The target is a CBS domain-containing protein from Pseudomonadota.

Target sequence: MTTRLKDFATSVVVVVVPETTAYAAAQLMRRHHVGALVVVDNEQKSRPMGVLTDRDLVLALMAEGLDPEVFTAGDIMSVEPVLAHPEMDAMEAVQLMRLHRLRRLVIVDEAGRLTGIVTMEDMLELLNRELAALTTAVVGARDREFEQRA

Starting minibinder sequence: MTLDEVFDKLEERMKKYGFDPKQFSGSFQPDMDGIEVIIYYYPGPDAEEFEEEYEDDDYKYIFKSEKVYDEDGDFDGWEFSAKRIKKEEEEQ

The predicted pose of the binder on its target:
């Protein structure tokens, strides 16, 4: 079974610009229940520049004690995110996450424009759906066999 | 429209209603049939909520603002949204 990222990557993509304060970024994460933001170009918001995670904020704000109203997403982000594309096979994306030790991939189109994000949680949900479908087929085959013996 | 054009149109409306769009912090949700862009803005001026439509050849867009409140019912800012709705019907 071949499943493309575009078929199941429905996660909300929460974006900020490099000038967004760490405080505003944290508030956005809380409001949208996300652990990562895509940092996009202020002049072309379809262009991803980096990723900012809740872990990045913890390290910058708590561990280093940086002022959340002074330091920005641009100051803290991981630049040059690992990219995927909408037509990429799901298992290929899993391998890319494993290779780069990432829990998320930024999805871009052929022109490099932001079209989505896919997470390890999305991958687990996909696998759970496949497992549930297999379980249903096994129960159905068992029920047919039982009916024939009756 | 492209995603950049959707952002531009939403920001035009924000300015029309007295908001400064340079204070961007937002989200969008990719969808098989649409795009939804959401911008959170805090605190913002005392303004009216809006809902406006825009249409191009292929899609209809709904641009909207809403006041947001916290658990205690206190004002917690603004959300601006742009939803792209496909006009094309399925064959038949």
């Amino acid at each position: 079974m071949t499943t493309r990222l575009k078929d199941f990557a429905t996660s909300v993509v929460v974006v900020v610009v490099p000038e967004t304060t760490a405080y505003a970024a944290a508030q956005l994460m809380r409001r949208h229940h996300v652990g990562a933001l895509v940092v996009v170009d202020n002049e072309q918001k379809s262009r991803p520049m980096g990723v900012l995670t809740d872990r990045d904020l913890v390290l910058a704000l708590m561990a280093e004690g940086l002022d959340p109203e002074v330091f920005t997403a641009g100051d803290i982000m991981s630049v040059e995110p690992v990219l995927a594309h909408p037509e990429m096979d799901a298992m290929e994306a899993v391998q890319l996450m494993r290779l780069h030790r990432l829990r998320r991939l930024v999805i871009v189109d052929e022109a490099g424009r932001l079209t989505g994000i896919v997470t390890m949680e999305d991958m687990l949900e996909l696998l759970n759906r496949e497992l549930a479908a297999l379980t249903t087929a096994v129960v159905g085959a068992r029920d047919r066999e039982f009916e024939q013996r009756a | 429209m492209t995603l950049d054009e959707v952002f531009d149109k939403l920001e035009e409306r924000m300015k029309k209603y007295g908001f400064d769009p340079k204070q961007f912090s937002g989200s969008f949700q990719p969808d098989m049939d649409g795009i939804e862009v959401i911008i959170y803005y805090y605190p913002g001026p005392d303004a009216e909520e809006f809902e406006e439509e825009y249409e191009d050849d292929d899609y209809k867009y709904i641009f909207k603002s809403e006041k947001v409140y916290d658990e205690d019912g206190d004002f917690d800012g603004w959300e601006f949204s742009a939803k792209r709705i496909k006009k094309e019907e399925e064959e038949q």

All structures and outcomes described here are model predictions, not experimental measurements.

Trial 1 makes F7M, F24A and S27A in the starting binder, and the modelled interaction gets weaker. Originally, binder F7 rests against target K45, F24 covers target V15, V16, V17 and K45, and S27 touches target V14. The variant cannot be placed reliably. Stripping the ring from a valine-rich surface is a plausible cost, although the three effects cannot be separated.

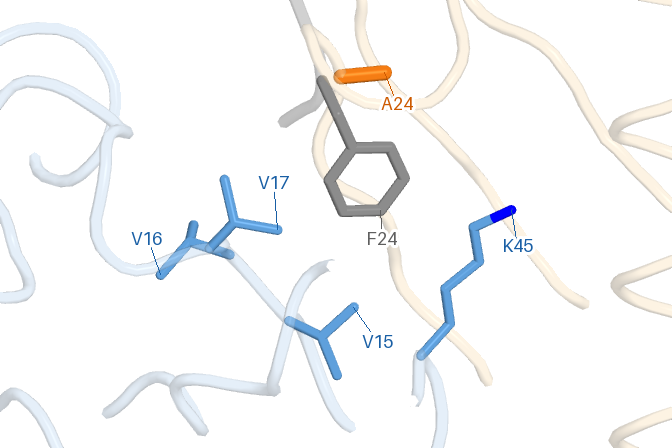
Binder F24A near target V15, V16, V17 and K45, with the old side chain gray, the new one orange and target residues blue. Dashes in these pictures mark polar contacts in a single prediction; a bond that most other predictions lack is treated as absent in the text.

Trial 2 introduces F28L, P30N and M32E into the starting design, giving a better predicted binder. Binder L28 keeps the backbone hydrogen bond to target V13 and packs against V15 and L114. N30 donates a hydrogen bond to the backbone of target L114, which proline cannot do, and E32 forms a salt bridge with target K6 despite the nearby negative charge of target E87. These additions may outweigh the loss of the bonds from binder D4 to the target K45 backbone and from D76 to target R31. This variant becomes the current lead.

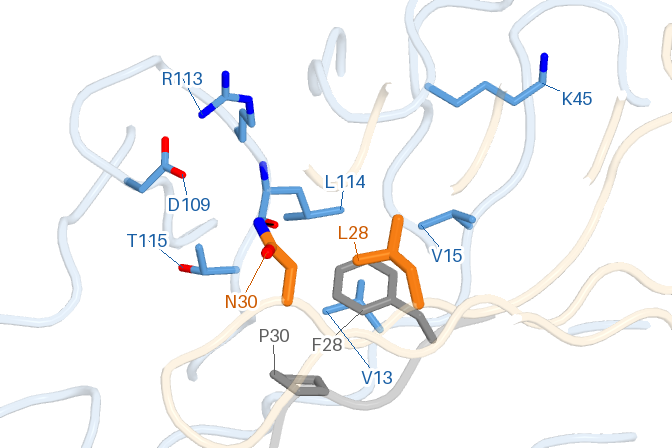
Binder F28L and P30N beside target V13, V15, L114 and T115.

In trial 3, L3M and F24I are predicted to impair binding severely. In the current lead, binder L3 touches target S46, and F24 lies over target V15, V17 and K45. No dependable complex emerges for the variant, hinting that hydrophobicity alone is not enough at position 24.

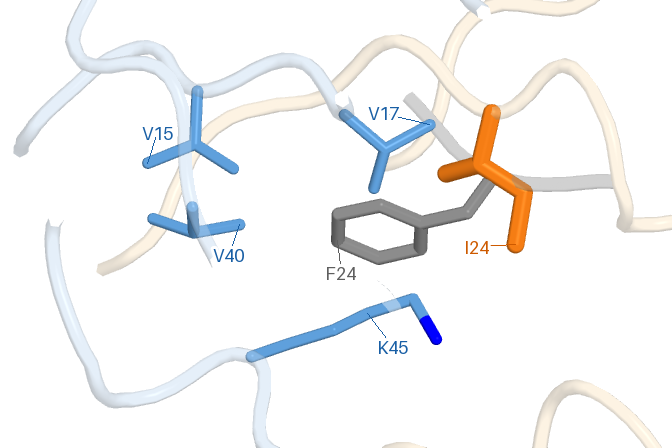
Binder F24I with target V15, V17, V40 and K45.

Trial 4 combines S25G, D31S and Y40F, and the modelled interaction is essentially unchanged. Binder positions 25 and 31 loosen their contacts with target L28 and S11, respectively, while Q29 picks up a hydrogen bond to S11. F40 loses the hydrogen bond to target H32 but lies against target L28, R31 and H32, suggesting that the ring matters more than its hydroxyl. The substitutions are not kept.

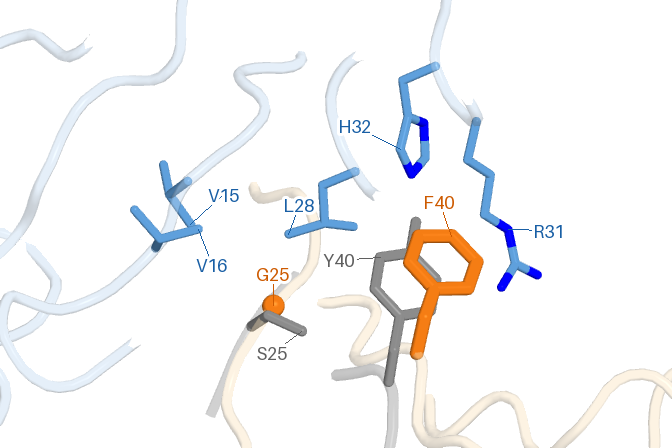
Binder Y40F and S25G near target V15, V16, L28, R31 and H32.

With Q23F and G77M, the trial 5 variant is expected to be a much stronger binder. Neither position previously held a steady contact. Binder F23 now takes over target V15, V17 and K45 from F24, its ring suiting the valines and the hydrocarbon stem of the lysine. M77 leans on target R31, and both bonds lost in trial 2 return. Either substitution may drive the gain, and both enter the current lead.

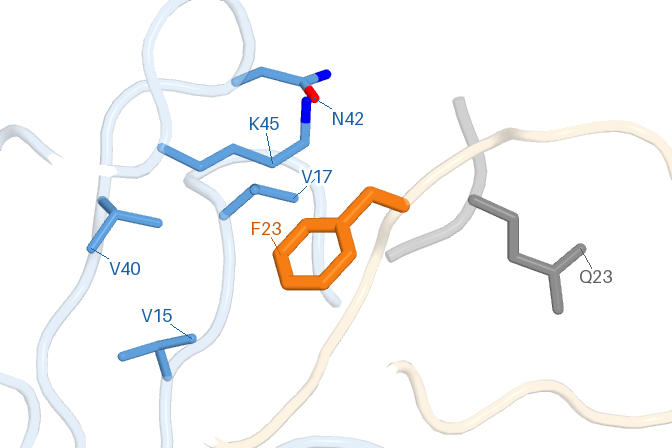
Binder Q23F among target V15, V17, V40, N42 and K45.

Trial 6 tests F24P, L28Y and N30F, yielding a far poorer predicted binder. P24 retains the backbone bond to target T20, and Y28 adds a hydrogen bond to the target K45 backbone. F30 trades the bond to target L114 for packing and a backbone bond to target S11. However, binder D31 loses its bond to S11, and E32 its salt bridge to target K6, so the larger rings may displace the polar end of the strand.

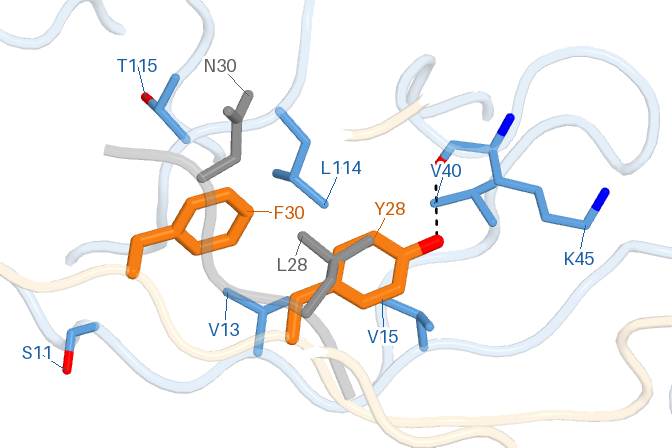
Binder L28Y and N30F with target S11, V13, V15, K45, L114 and T115.

Trial 7 applies D4E, F24V and N30P, and the modelled interaction gets much weaker. In the current lead, binder D4 hydrogen-bonds to target K45 and S46, the F24 backbone to target T20, and N30 to target L114. Proline cannot supply the last of these bonds, but the variant's placement is too uncertain to identify the main loss.

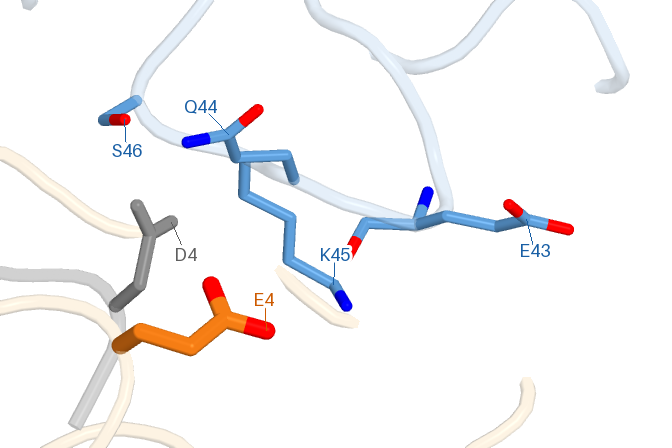
Binder D4E, overlaid on the earlier design's pose, near target E43, Q44, K45 and S46.

D4N and E79D, in trial 8, are predicted to impair binding greatly. Binder N4 reproduces the contacts of D4 with target Q44, K45 and S46, and position 79 has no steady partner before or after. The contacts therefore do not explain the result. One possibility is that a charged carboxylate accepts these hydrogen bonds better than a neutral amide.

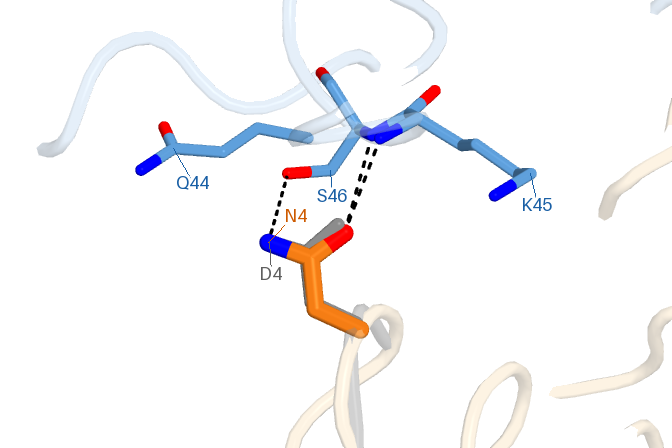
Binder D4N beside target Q44, K45 and S46.

Trial 9 brings L3I, F24H and G44N, and the modelled interaction gets stronger. Binder H24 keeps the backbone bond to target T20 but gives up packing against target E19. I3 only grazes target S46, which L3 rested against, and position 44 still has no stable contact. Binder D4 and L28 also shed contacts, so the gain has no evident source at the interface, although a polar ring may suit position 24 now that F23 covers the valines. All three substitutions join the current lead.

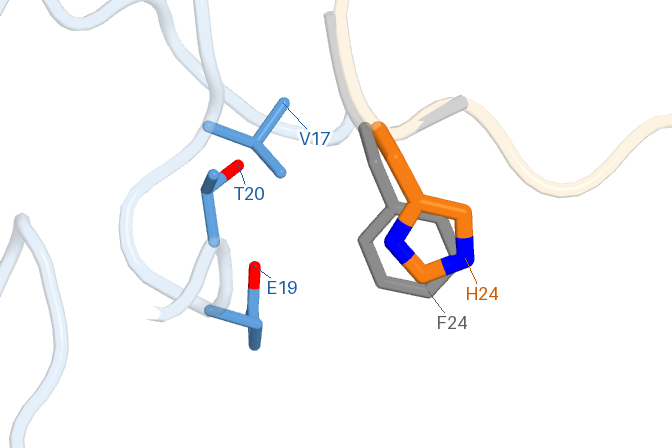
Binder F24H near target V17, E19 and T20.

The trial 10 variant, carrying F7I, S27P and Y40R, is expected to be a much weaker binder. Beforehand, binder F7 packs against target K45, Y40 lies on target L28 and H32, and S27 skims the target strand. The new binding geometry is unresolved. Proline may distort the binder strand between its backbone pairings with target V13 and V15, and arginine may be repelled by target R31.

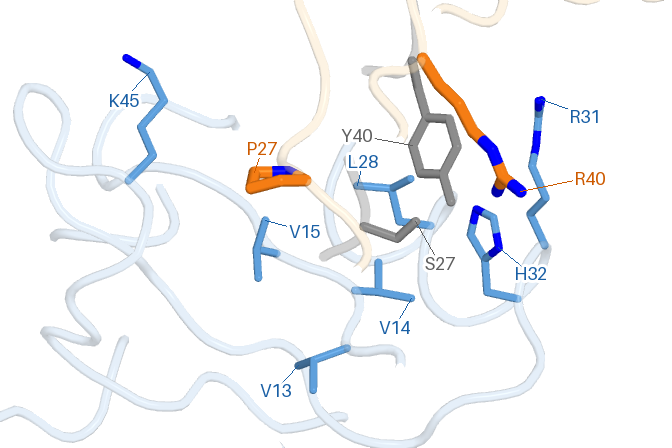
Binder S27P and Y40R, overlaid on the earlier design's pose, with target V13, V14, V15, L28, R31 and H32.

Trial 11 makes F7M, E32M and M77W, and the result is a far poorer predicted binder. M7 still touches target K45, and W77 meets target R31 more fully than M77 does. Binder M32 stays against target K6 but cannot form the salt bridge. That lost charge pair is the most visible cost, though the other substitutions may contribute.

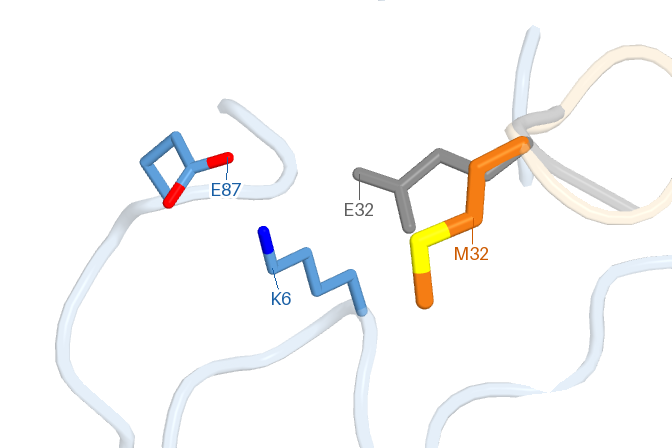
Binder E32M with target K6 and E87.

In trial 12, D4E, L28V and Y42R make the modelled interaction weaker. Binder E4 still bonds to the target loop around S46, and V28 retains the contacts with target V13 and V15. R42 loses the tyrosine's faint contact with target L28. Elsewhere, binder T2 leaves target R113 and D31 loses its bond to target S11, perhaps because altered side-chain lengths shift the binder's seating.

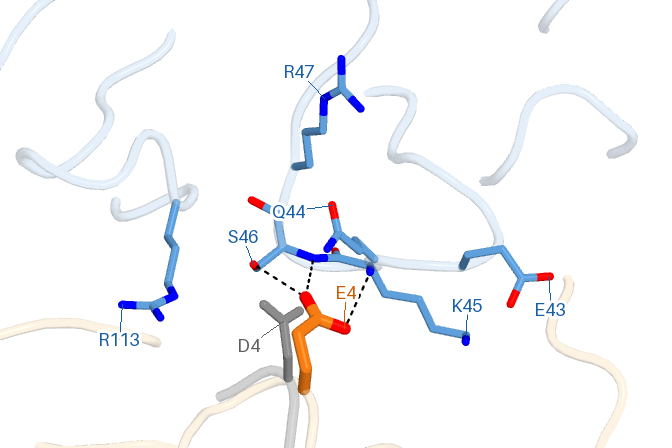
Binder D4E near target Q44, K45, S46, R47 and R113.

Trial 13 pairs D4K with L28F and is predicted to impair binding sharply. No trustworthy arrangement is found for the complex. Lysine cannot accept hydrogen bonds as binder D4 can at target Q44 and S46, and it brings positive charge near target K45. The effect of restoring phenylalanine beside target V15 is not isolated.

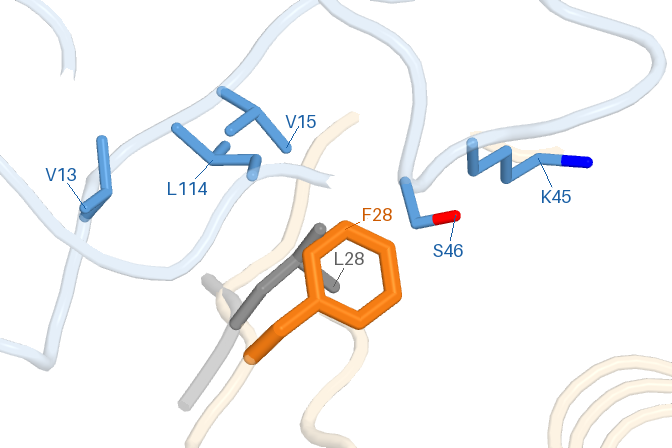
Binder L28F among target V13, V15, K45, S46 and L114.

Trial 14 introduces E11S and D76E, leaving predicted binding about the same. Binder E76 preserves the salt bridge to target R31, whereas binder S11 loses the one to target K45. The latter bridge thus appears dispensable, unless the change at 76 compensates for it. The current lead stays as it is.

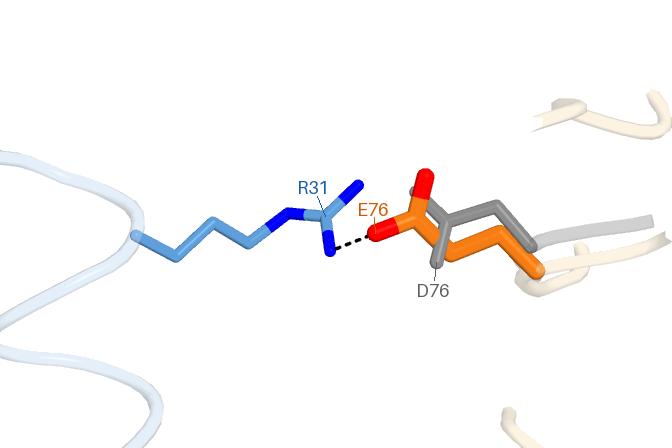
Binder D76E beside target R31.

With D4W, L28F and Y42R in trial 15, the modelled interaction gets far weaker. Binder W4 exchanges hydrogen bonds with target Q44 and S46 for broad packing and a bond to the target L114 backbone, which binder N30 no longer engages. F28 shifts its packing from target V15 to V13, L114 and T115, and R42 only brushes target Q27. The added bulk, even with a new salt bridge from binder D8 to target K45, apparently cannot replace the original polar contacts.

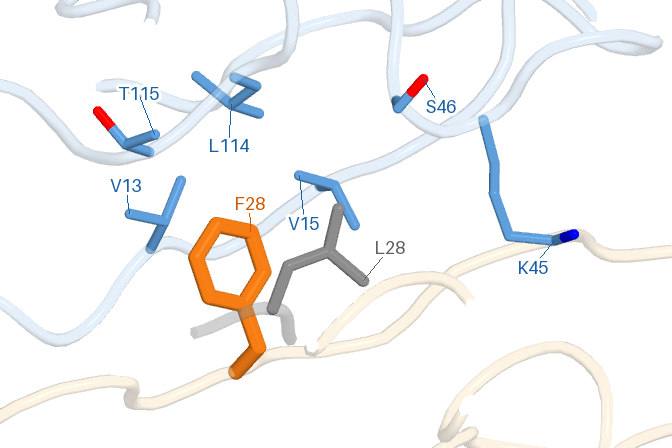
Binder L28F with target V13, V15, L114 and T115.

Trial 16 tests F7Y, L28M and Y40G, and the variant is expected to be a much weaker binder. Y7 remains against target K45, and M28 keeps the leucine's contacts while reaching target S46 and L114. G40 abandons the packing against L28 and H32 on the target helix, making the missing ring the likeliest cause.

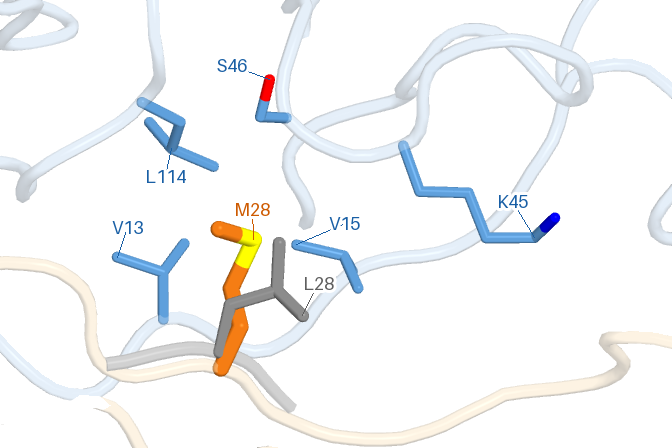
Binder L28M near target V13, V15, K45, S46 and L114.

Trial 17 combines D4T, H24L and S25I, producing a far poorer predicted binder. In the current lead, binder D4 bonds to target Q44 and S46, the H24 backbone bonds to target T20, and S25 touches target L28. The variant has no reliable docked structure. Loss of the carboxylate, loss of the ring at 24 and crowding at 25 are all possible reasons.

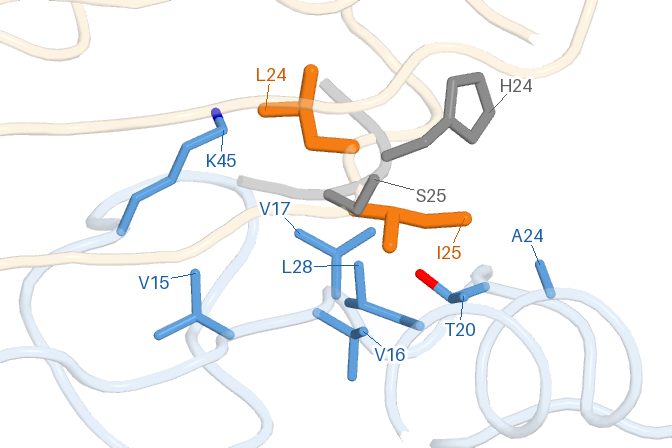
Binder S25I and H24L with target V15, V16, V17, T20 and L28.

The best design overall comes from trial 9 and carries L3I, Q23F, F24H, F28L, P30N, M32E, G44N and G77M. Its interface is confidently modelled, and it is expected to be a much stronger binder than the starting design.

Final sequence: MTIDEVFDKLEERMKKYGFDPKFHSGSLQNDEDGIEVIIYYYPNPDAEEFEEEYEDDDYKYIFKSEKVYDEDGDFDMWEFSAKRIKKEEEEQ

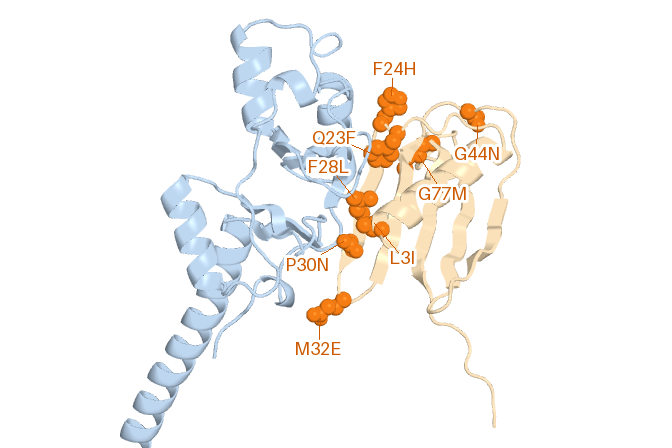
The final complex, with the target pale blue, the binder pale orange and side chains that differ from the start as orange spheres.

For this target, the predictions favor a binder strand whose backbone, at G26 and L28, pairs with target V15 and V13. Side-chain preferences are inferences, since no substitution is tested alone. Leucine is favored at binder position 28, followed by a polar stretch: N30 for the target L114 backbone and an acidic residue at 32 for target K6. Binder F23 covers target V15, V17 and K45, F7 also meets K45, and tyrosine or phenylalanine at 40 covers target L28 and H32. Aspartate is preferred at binder position 4, facing target Q44 and S46, as every variant replacing it fares worse. Target R31 pairs with either acidic residue at binder position 76, with possible help from M77.

The predictions disfavor proline in the pairing strand, removal of the ring at 40 or the charge at 32, and aliphatic residues in place of histidine or phenylalanine at 24. They also disfavor bulky substitutions that gain packing at the expense of the polar contacts made by binder positions 4, 30 and 32.